Changes to a helical minibinder against a bacterial serine/threonine-protein kinase B

Target, serine/threonine-protein kinase B from Candidatus Venteria ishoeyi (possibly a single domain of it): MNHQMTVLFMSFVLSPLCFAESTVAPETAPMQIKQAAKPAQDKNANRQQLLQSKACQECDLSGMDLSGLDLTAANLNSAILKNVNLKGANLEGADLSGANLEGADLSAAKLKGAVLFNTILYKAKLEGTDLSDRSATEIKEMTSKPVQTPPVTSRGIRG

Starting design, a 63-residue minibinder: SPAAERQRRLLREEFAGKEAEIRRHYARELAAGRLSPEETLGKFERNLRQLQRYYEEQMAEVQ

A model of the two together, with the target as the first chain:
């Protein structure tokens, strides 16, 4: 049936997700810093929390140095890890679902058994990264840039 | 521009598809008993918020 497609398409077109965080679910708190649990980007406190409890869900660790750390089984669900240094880190069994690792350095990191569902790895460095339990198709999808029109050299060819 | 409009449309469609995947994934986790209801809802909401933030960033770059 096409009703799901119609509802999804209308939701997408009129969807608050693209333009108005305010129309996302009740508690449209995500559109601004209205969430009581949203920390004010104290990244050092977040790093300390991660090291002490191996848990830092939805926390901002962007740009931090986490190289060589033992983060086995760590809970980093939906963490902001953009441009983080994870070179040589052990992330075996970690929950990275929904995490944003765009531009992160995962060189020589161990990711066997990690949960990588919906993890953003675009521009991540993966040289020597242990992803041996993943298919090449899976890796390619995780590292792909979001869908886009032809490269800038296309000069906006009309379709 | 026509190219920018096309790019925005494709990003919205991709976002909607990924949202559906997140919903299915956590529905399965809940049904299988691998996550408690509270854990499932929390992970779903956090994943969706991160996806929203990421796609808003991509949309802003389309100019």
């Amino acid at each position: 049936m096409n009703h799901q497609m119609t509802v999804l398409f209308m939701s997408f077109v009129l969807s608050p997700l693209c333009f108005a965080e305010s129309t996302v679910a009740p508690e449209t708190a995500p559109m601004q810093i209205k969430q009581a649990a949203k920390p004010a980007q104290d990244k050092n406190a977040n790093r300390q929390q991660l090291l002490q409890s191996k848990a830092c869900q939805e926390c901002d660790l962007s740009g931090m140095d986490l190289s060589g750390l033992d983060l086995t089984a760590a809970n980093l669900n939906s963490a902001i890890l953009k441009n983080v240094n994870l070179k040589g880190a052990n992330l075996e069994g970690a929950d990275l679902s929904g995490a944003n690792l765009e531009g992160a350095d995962l060189s020589a990191a161990k990711l066997k058994g990690a949960v990588l569902f919906n993890t953003i790895l675009y521009k991540a460095k993966l040289e020597g990264t242990d992803l041996s339990d993943r298919s090449a198709t899976e890796i390619k999808e995780m590292t792909s840039k979001p869908v886009q029109t032809p490269p800038v050299t296309s000069r906006g060819i009309r379709g | 521009s026509p190219a920018a409009e096309r790019q925005r449309r494709l990003l919205r469609e991709e976002f909607a598809g990924k949202e559906a995947e997140i919903r299915r994934h956590y529905a399965r986790e809940l049904a299988a008993g691998r996550l408690s209801p509270e854990e499932t809802l929390g992970k779903f909401e956090r994943n969706l918020r991160q996806l929203q933030r990421y796609y808003e960033e991509q949309m802003a770059e389309v100019q």

The binder began with two helices against the target. Helix 1 met the target's P146 to T149 stretch and, further along, F117 and N118. Helix 2 crossed a largely polar set of target loops that included Q57, E58, N77, S78, K82, D95 and E102. All structures were computed, and each gain or loss in binding reflects a model's assessment of the interface rather than a measurement.

1. E14->L. In helix 1, E14 lay against the target's P146 and V147 and hydrogen-bonded to the V147 backbone. The prediction was that E14->L left affinity lower. The binder moved, and leucine touched only V147. Giving up both the hydrogen bond and the proline contact probably outweighed the added hydrophobicity. The starting design was retained.

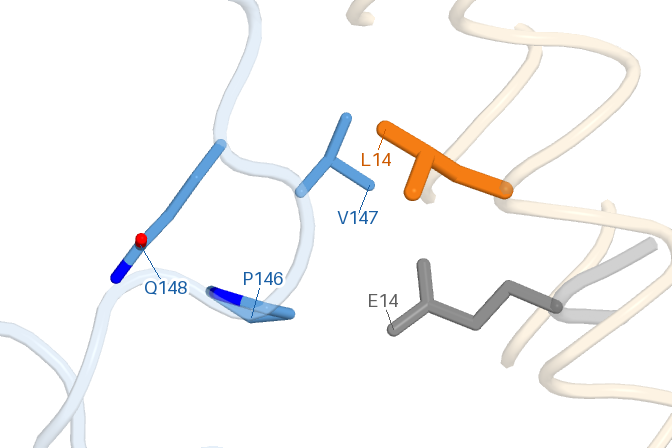
E14->L beside target P146, V147 and Q148, with the old side chain in gray, the new one in orange and the target's residues in blue. Only one of the repeated predictions is pictured each time, with dashes for its possible hydrogen bonds; the description keeps to bonds found in a majority of the models.

2. Q58->K. Late in helix 2, Q58 rested on the target's P146. The expected effect on affinity was beneficial. In a somewhat altered pose, lysine kept the proline contact and formed a salt bridge with target E102, while binder E56 reached target I33. Lysine probably suited the spot because its carbon chain could lie along the proline while its charged tip met the acid. This became the best design so far.

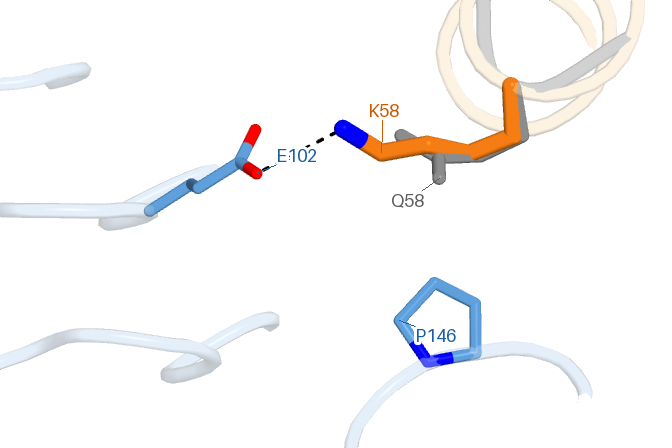
Q58->K with target E102 and P146.

3. L48->M. L48, in helix 2, had no lasting contact with the target. Judged against the best design so far, the variant's modelled hold was about the same. Methionine found no partner either, though the binder shifted and its E56 left target I33. An exchange of similar hydrophobic residues outside the contact surface apparently mattered little, and it was not kept.

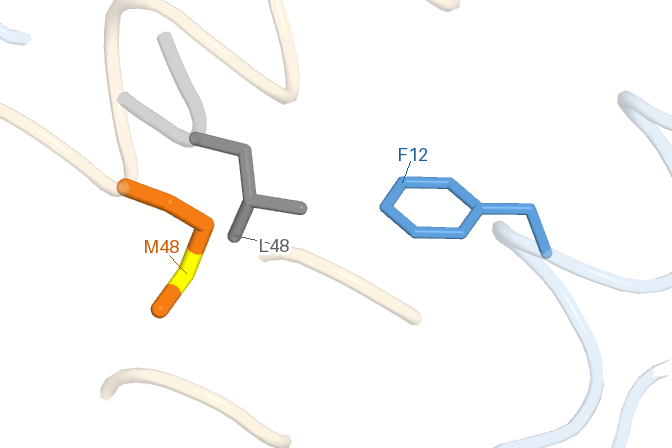
L48->M near target F12.

4. L10->E, L11->I, E14->Y and N47->D. In helix 1, L10, L11 and E14 all touched the target's V147, with E14 also meeting P146 and bonding to the V147 backbone. In helix 2, N47 hydrogen-bonded to target S78. This variant was predicted to be much less able to bind. The model could not place it reliably, so there were no new contacts to read. Disturbing two contact patches at once may have been too much, but no single change could be blamed. All four were dropped.

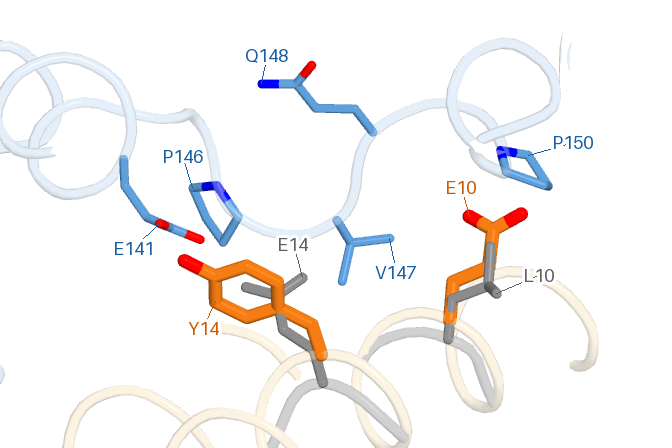
E14->Y and L10->E with target E141, P146, V147, Q148 and P150.

5. E21->P. E21, within helix 1, leaned on the target's F117. In the model, E21->P appeared to leave affinity far lower. No dependable arrangement of the complex emerged. Proline lacks the backbone NH that a helix needs, so it may have distorted the segment facing F117. E21 stayed.

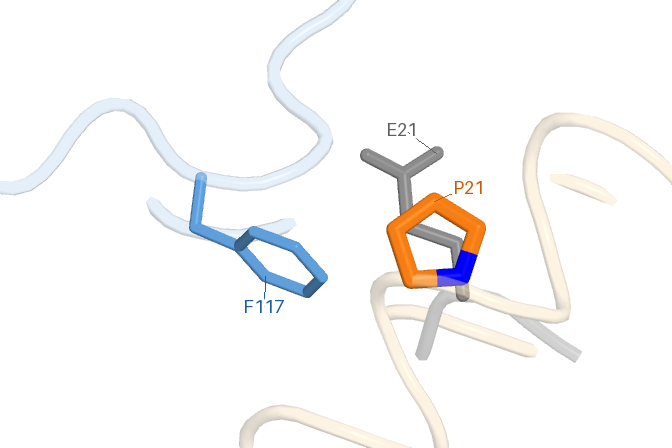
E21->P beside target F117.

6. L11->I, E14->Y, T40->V and Q52->M. L11 and E14 sat on the target's V147, and E14 also had its P146 contact and backbone hydrogen bond. In helix 2, T40 had no regular partner and Q52 touched target I33. The computed effect on affinity was detrimental. I11 and Y14 preserved the nonpolar contacts, though the hydrogen bond went, and V40 stayed clear of the target. M52 only grazed target M31 and I33, and as the binder moved, its L48 replaced its E56 against I33. These mixed effects pointed to no one cause, and the set was discarded.

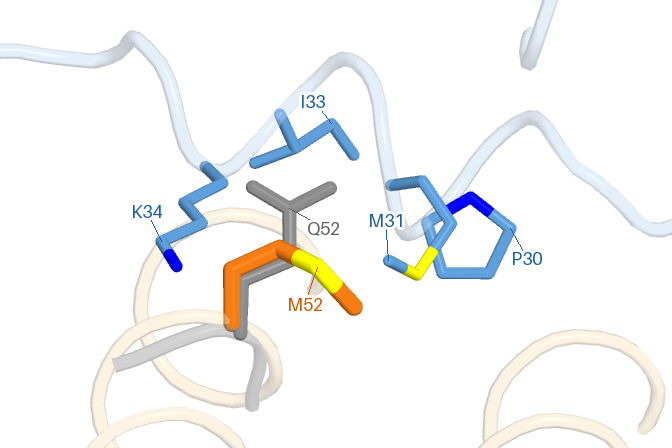
Q52->M with target P30, M31, I33 and K34.

7. R49->I, L51->M, R53->S and K58->I. All four lay in helix 2. R49 formed a salt bridge with the target's E58, which R53 also brushed; L51 brushed target N118; and K58 met target E102 and P146. Compared with the best design so far, the predicted hold was far looser. I49 and S53 lost touch with the target, I58 kept only P146, and M51 reached target I120. Removing positive charges opposite acidic residues was a likely cause, and a new salt bridge from binder E61 to target K145 did not make up the loss. None was kept.

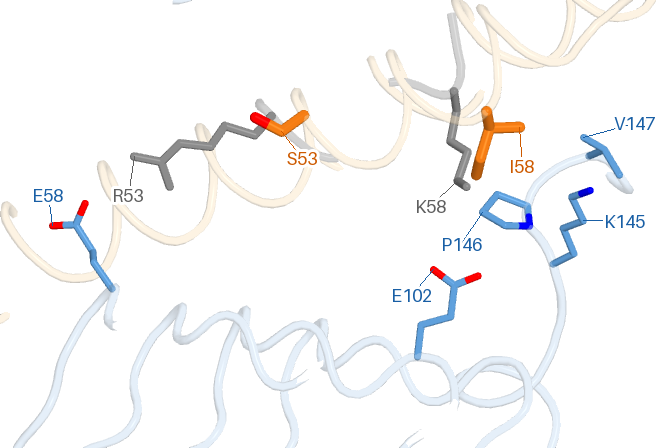
K58->I and R53->S with target E58, E102, K145, P146 and V147.

8. I22->V, L48->F, Q50->R and M59->L. I22 in helix 1 touched the target's F117 and N118. In helix 2, L48 had no partner, Q50 hydrogen-bonded to the backbone of target S78 and A79 and touched N100, and M59 lay on target M31. The variant was expected to bind much less well. V22 kept only F117, F48 made no contact, and L59 moved to target I33. R50 bonded to target G98 and N118 instead of S78 and A79. The longer arginine may have overshot the loop that glutamine fitted, although its effect was not isolated. The changes were set aside.

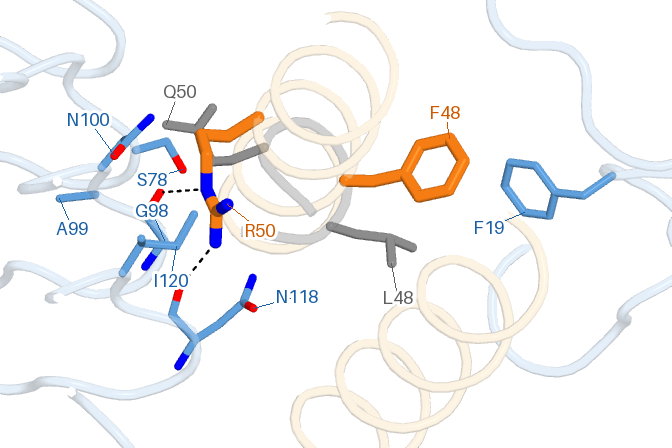
Q50->R and L48->F with target F19, S78, G98, A99, N100, N118 and I120.

9. R23->W. R23, in helix 1, made only glancing contact with the target's V13. The model suggested that R23->W left affinity much lower. Tryptophan found no stable partner, the binder shifted, and its E56 came off target I33. Those small contact losses did not explain so large a drop. R23 was retained.

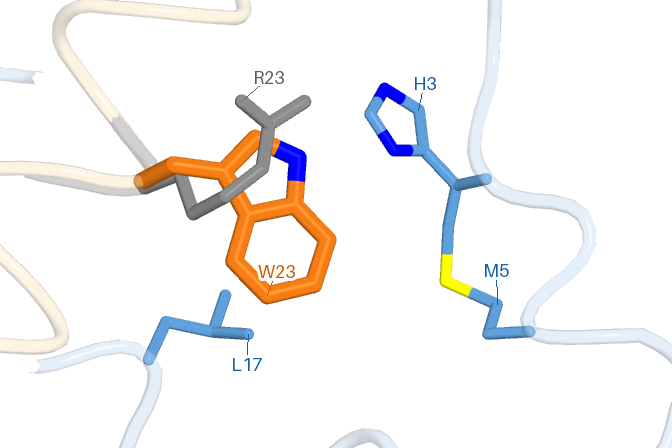
R23->W with target H3, M5 and L17.

10. R12->Y. R12, in helix 1, did not consistently touch the target. The predicted effect on affinity was favorable. With the binder repositioned, tyrosine lay against target M31, Q32 and I33. Its ring probably gave this partly hydrophobic loop a broad surface to settle on, turning an idle position into a contact. The variant became the best design so far.

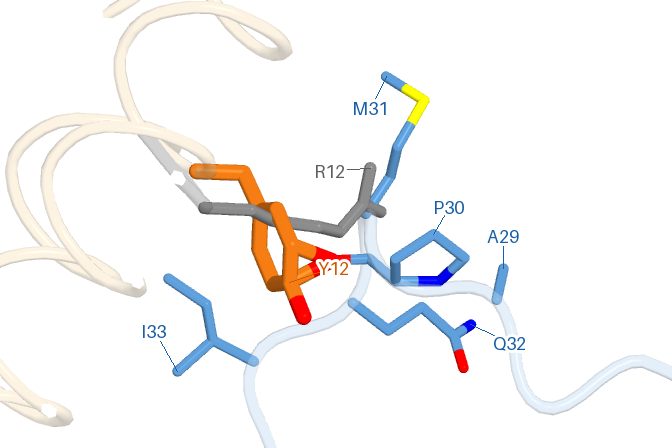
R12->Y with target A29, P30, M31, Q32 and I33.

11. L10->N. L10 now rested on the target's V147 and T149. Against the best design so far, the computed hold was looser. Asparagine barely reached V147 and lost T149. A short polar side chain was presumably a poor substitute for leucine against these methyl-bearing residues, and L10 stayed.

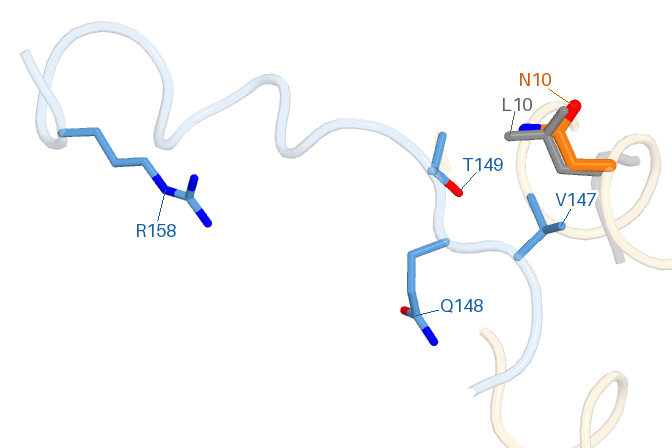
L10->N with target V147, Q148, T149 and R158.

12. E13->Y, E14->D, F15->L and E21->K. In helix 1, E13 had no lasting partner, E14 touched the target's V147 and bonded to its backbone, F15 lay on target I33, and E21 skimmed target F117. The variant was modelled as far less able to bind. Its placement on the target was too uncertain to interpret. Shortening the side chains at 14 and 15 could have weakened two contacts together, but this remained a guess. None was carried forward.

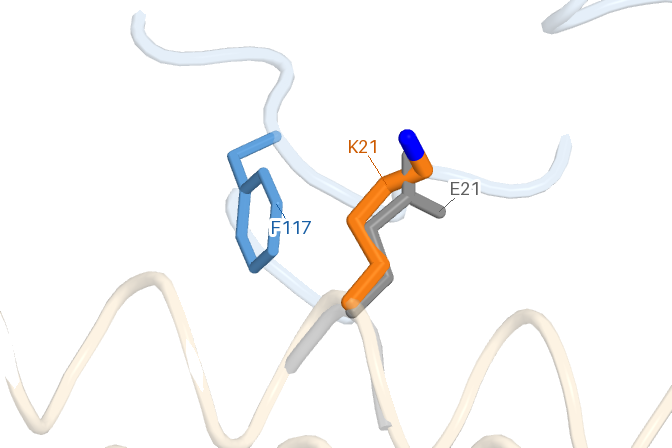
E21->K beside target F117.

13. L10->F, Y12->F, L51->E and K58->R. L10 touched the target's V147 and T149, Y12 covered target M31 to I33, L51 grazed target N118, and K58 met target E102 and P146. Together the changes were predicted to leave affinity far lower. The binder shifted, F10 moved to target Q148 and P150, and F12 lost contact. E51 hydrogen-bonded to N118, and R58 kept the E102 salt bridge without the proline contact. Binder Q7 also lost its hydrogen bonds to V147 and T149. Helix 1 seemed to have been unseated, though the responsible change was unclear, and all four were dropped.

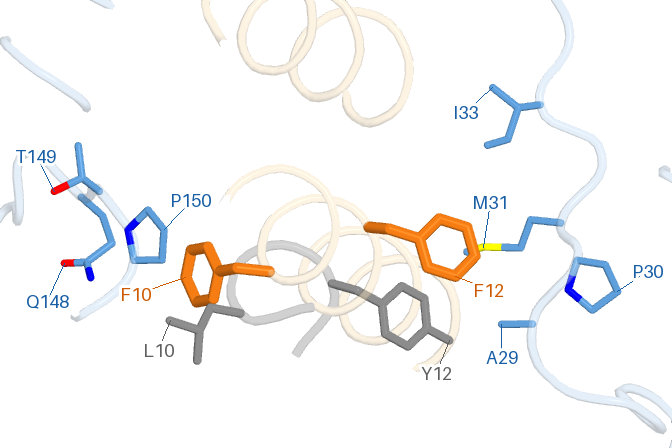
L10->F and Y12->F with target A29, P30, M31, I33, Q148, T149 and P150.

14. K43->N. K43, in helix 2, formed a salt bridge with the target's D95. The modelled effect on affinity was strongly detrimental. Asparagine touched target N77 instead, and binder N47 gained a hydrogen bond there, while the distant binder Q7 let go of target T149. Being short and neutral, asparagine could not replace the charge pair, which was probably the main loss. K43 stayed.

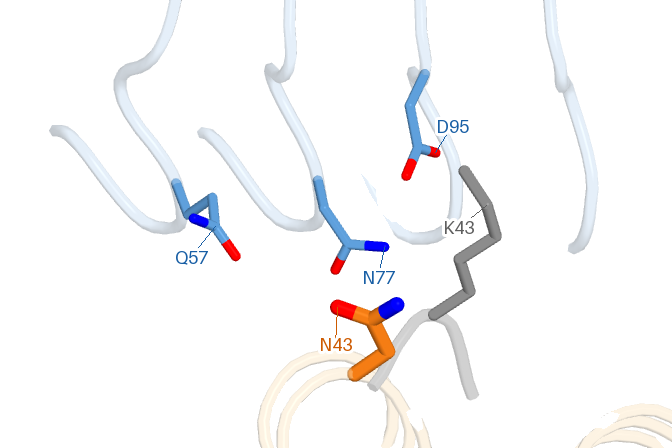
K43->N with target Q57, N77 and D95.

15. A3->E, Q7->E, L11->I and E14->Y. Early in helix 1, A3 had no target partner, while Q7 hydrogen-bonded to the target's V147 and T149 and touched Q148. L11 and E14 lay on V147, with E14 bonded to its backbone. Relative to the best design so far, the expected hold was firmer. In the adjusted pose E3 remained free, E7 formed a salt bridge with target K145, I11 kept V147, and Y14 spanned target P146 and V147. Binder L10 and E13 gained contact with Q148, L10 through a backbone-to-backbone hydrogen bond as well. The new charge pair and reseated helix plausibly helped, but I11 and Y14 had also appeared in the unfavorable variants 4 and 6, so credit went to the combination. All four were carried forward.

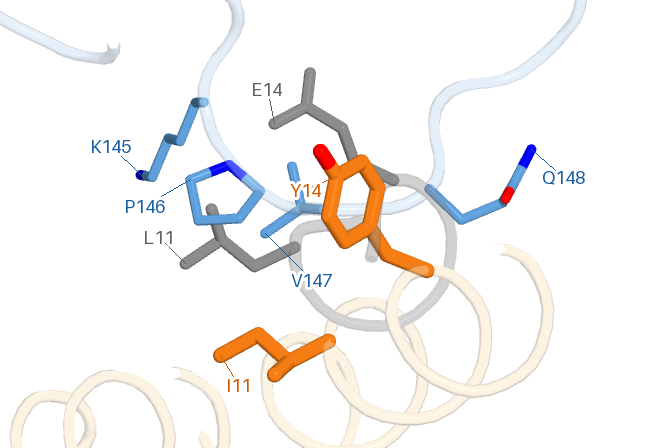
E14->Y and L11->I with target K145, P146, V147 and Q148.

16. E7->Y. E7 held the salt bridge to the target's K145. This variant was predicted to bind far less well. Tyrosine lay on target V147 and T149, the binder moved, and its L10 and E13 lost their contacts with target Q148. The charge pair may therefore have helped position this end of helix 1 in a way the ring could not. E7 was kept.

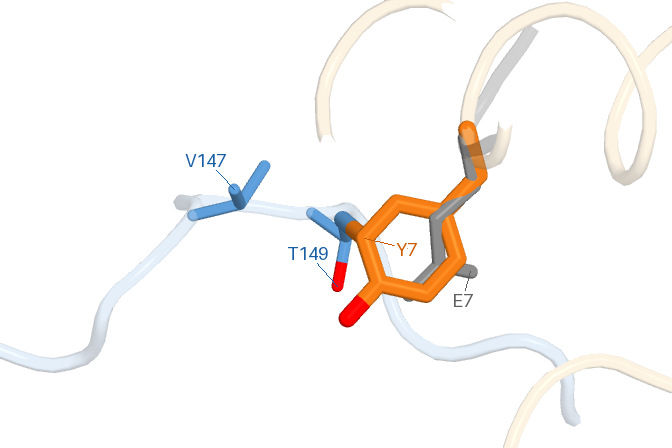
E7->Y with target V147 and T149.

17. E19->F. The binder's E19, in helix 1, touched the target's C18 and F19 and hydrogen-bonded to the backbone of the latter. By the model's estimate, E19->F left affinity lower. The new ring only brushed target V13, and binder R23 lost its hydrogen bonds to the backbone of target F12, V13 and S15. Despite its hydrophobic side chains, this part of the target seemed to favor polar partners for its backbone. E19 stayed.

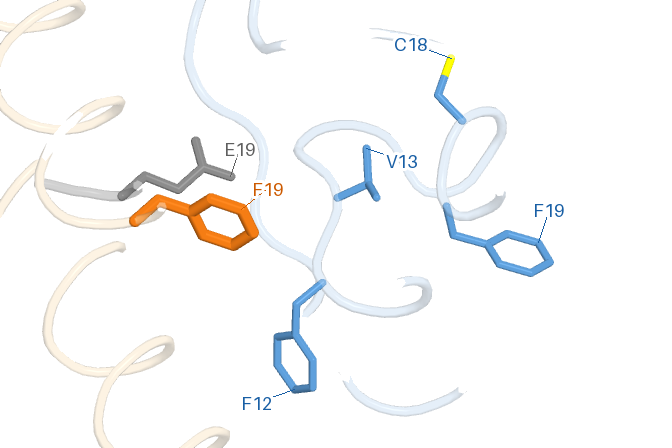
Binder E19->F with target F12, V13, C18 and F19.

18. Q50->I. Q50 hydrogen-bonded to the backbone of the target's S78, A79 and G98 and touched N100. The expected effect on affinity was unfavorable. Isoleucine touched target E58, S78 and I80, but its side chain could form no hydrogen bonds. Binder R46 lost its backbone bond to S78, although binder N47 gained a bond to target N118. As with arginine in variant 8, the likely problem was losing glutamine's fit to the S78 loop. Q50 was retained.

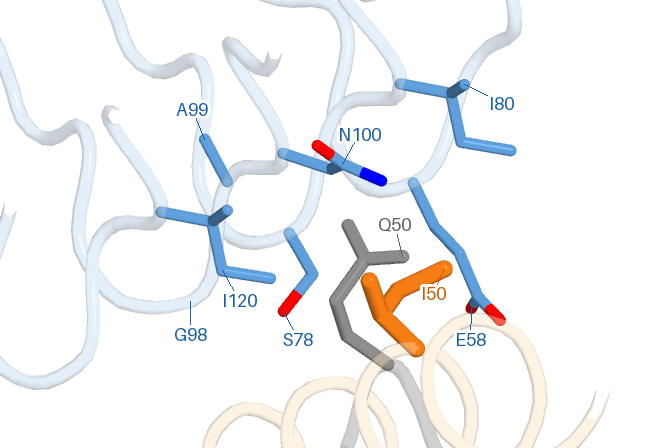
Q50->I with target E58, S78, I80, G98, A99, N100 and I120.

19. E38->N. E38, early in helix 2, rested on the target's M5. Set beside the best design so far, the predicted hold was about unchanged. Asparagine lost the M5 contact, and binder R23 lost its bonds to the backbone of target V13 and S15. These contacts apparently contributed little, and the change was not adopted.

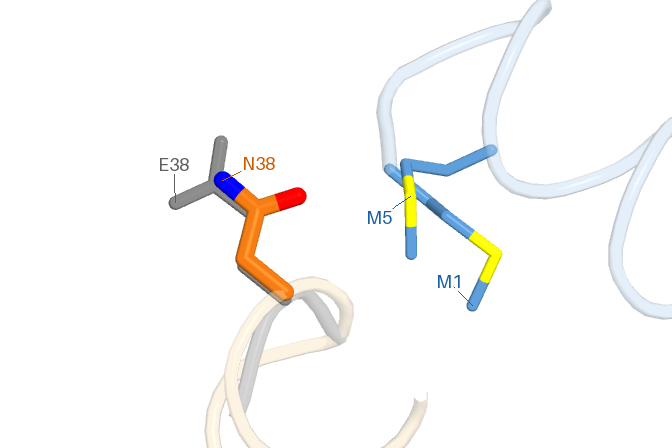
E38->N with target M1 and M5.

The best design overall was variant 15, which carried A3->E, Q7->E, L11->I, R12->Y, E14->Y and Q58->K. It was predicted to bind far better than the start, and its interface was modelled with confidence.

Final design: SPEAERERRLIYEYFAGKEAEIRRHYARELAAGRLSPEETLGKFERNLRQLQRYYEEKMAEVQ

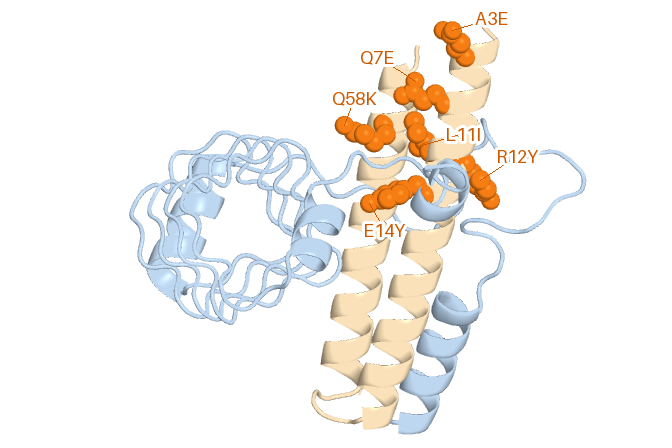
The whole final complex, with the target in pale blue, the binder in pale orange and the side chains that differ from the start as orange spheres.

For this target, the predictions favored complementary charges around a set of nonpolar contacts. Single changes supported lysine at binder position 43 for target D95, lysine at 58 for target E102 and P146, and glutamate over tyrosine at 7 for target K145. Binder R49 and R53 paired with target E58 in the final model, though they were only changed as part of a group.

Along helix 1, the predictions favored leucine at 10 and, within the final combination, isoleucine at 11 and tyrosine at 14 against the target's P146 to Q148 stretch. Tyrosine was also favored at 12, where it first met target M31 to I33 and finally lay on target F19 and P26. Binder I22, H25 and Y26 surrounded target F117 in both the first and final models.

Where the target offered backbone groups, polar side chains were preferred: glutamine at binder position 50 for the S78 loop, glutamate at 19 for target F19, and arginine over tryptophan at 23 near target V13. Positions 38 and 48 tolerated the conservative changes tried alone. The predictions argued against proline within helix 1, removing salt bridges, and replacing the hydrogen-bonding residues at 19 and 50 with purely hydrophobic ones.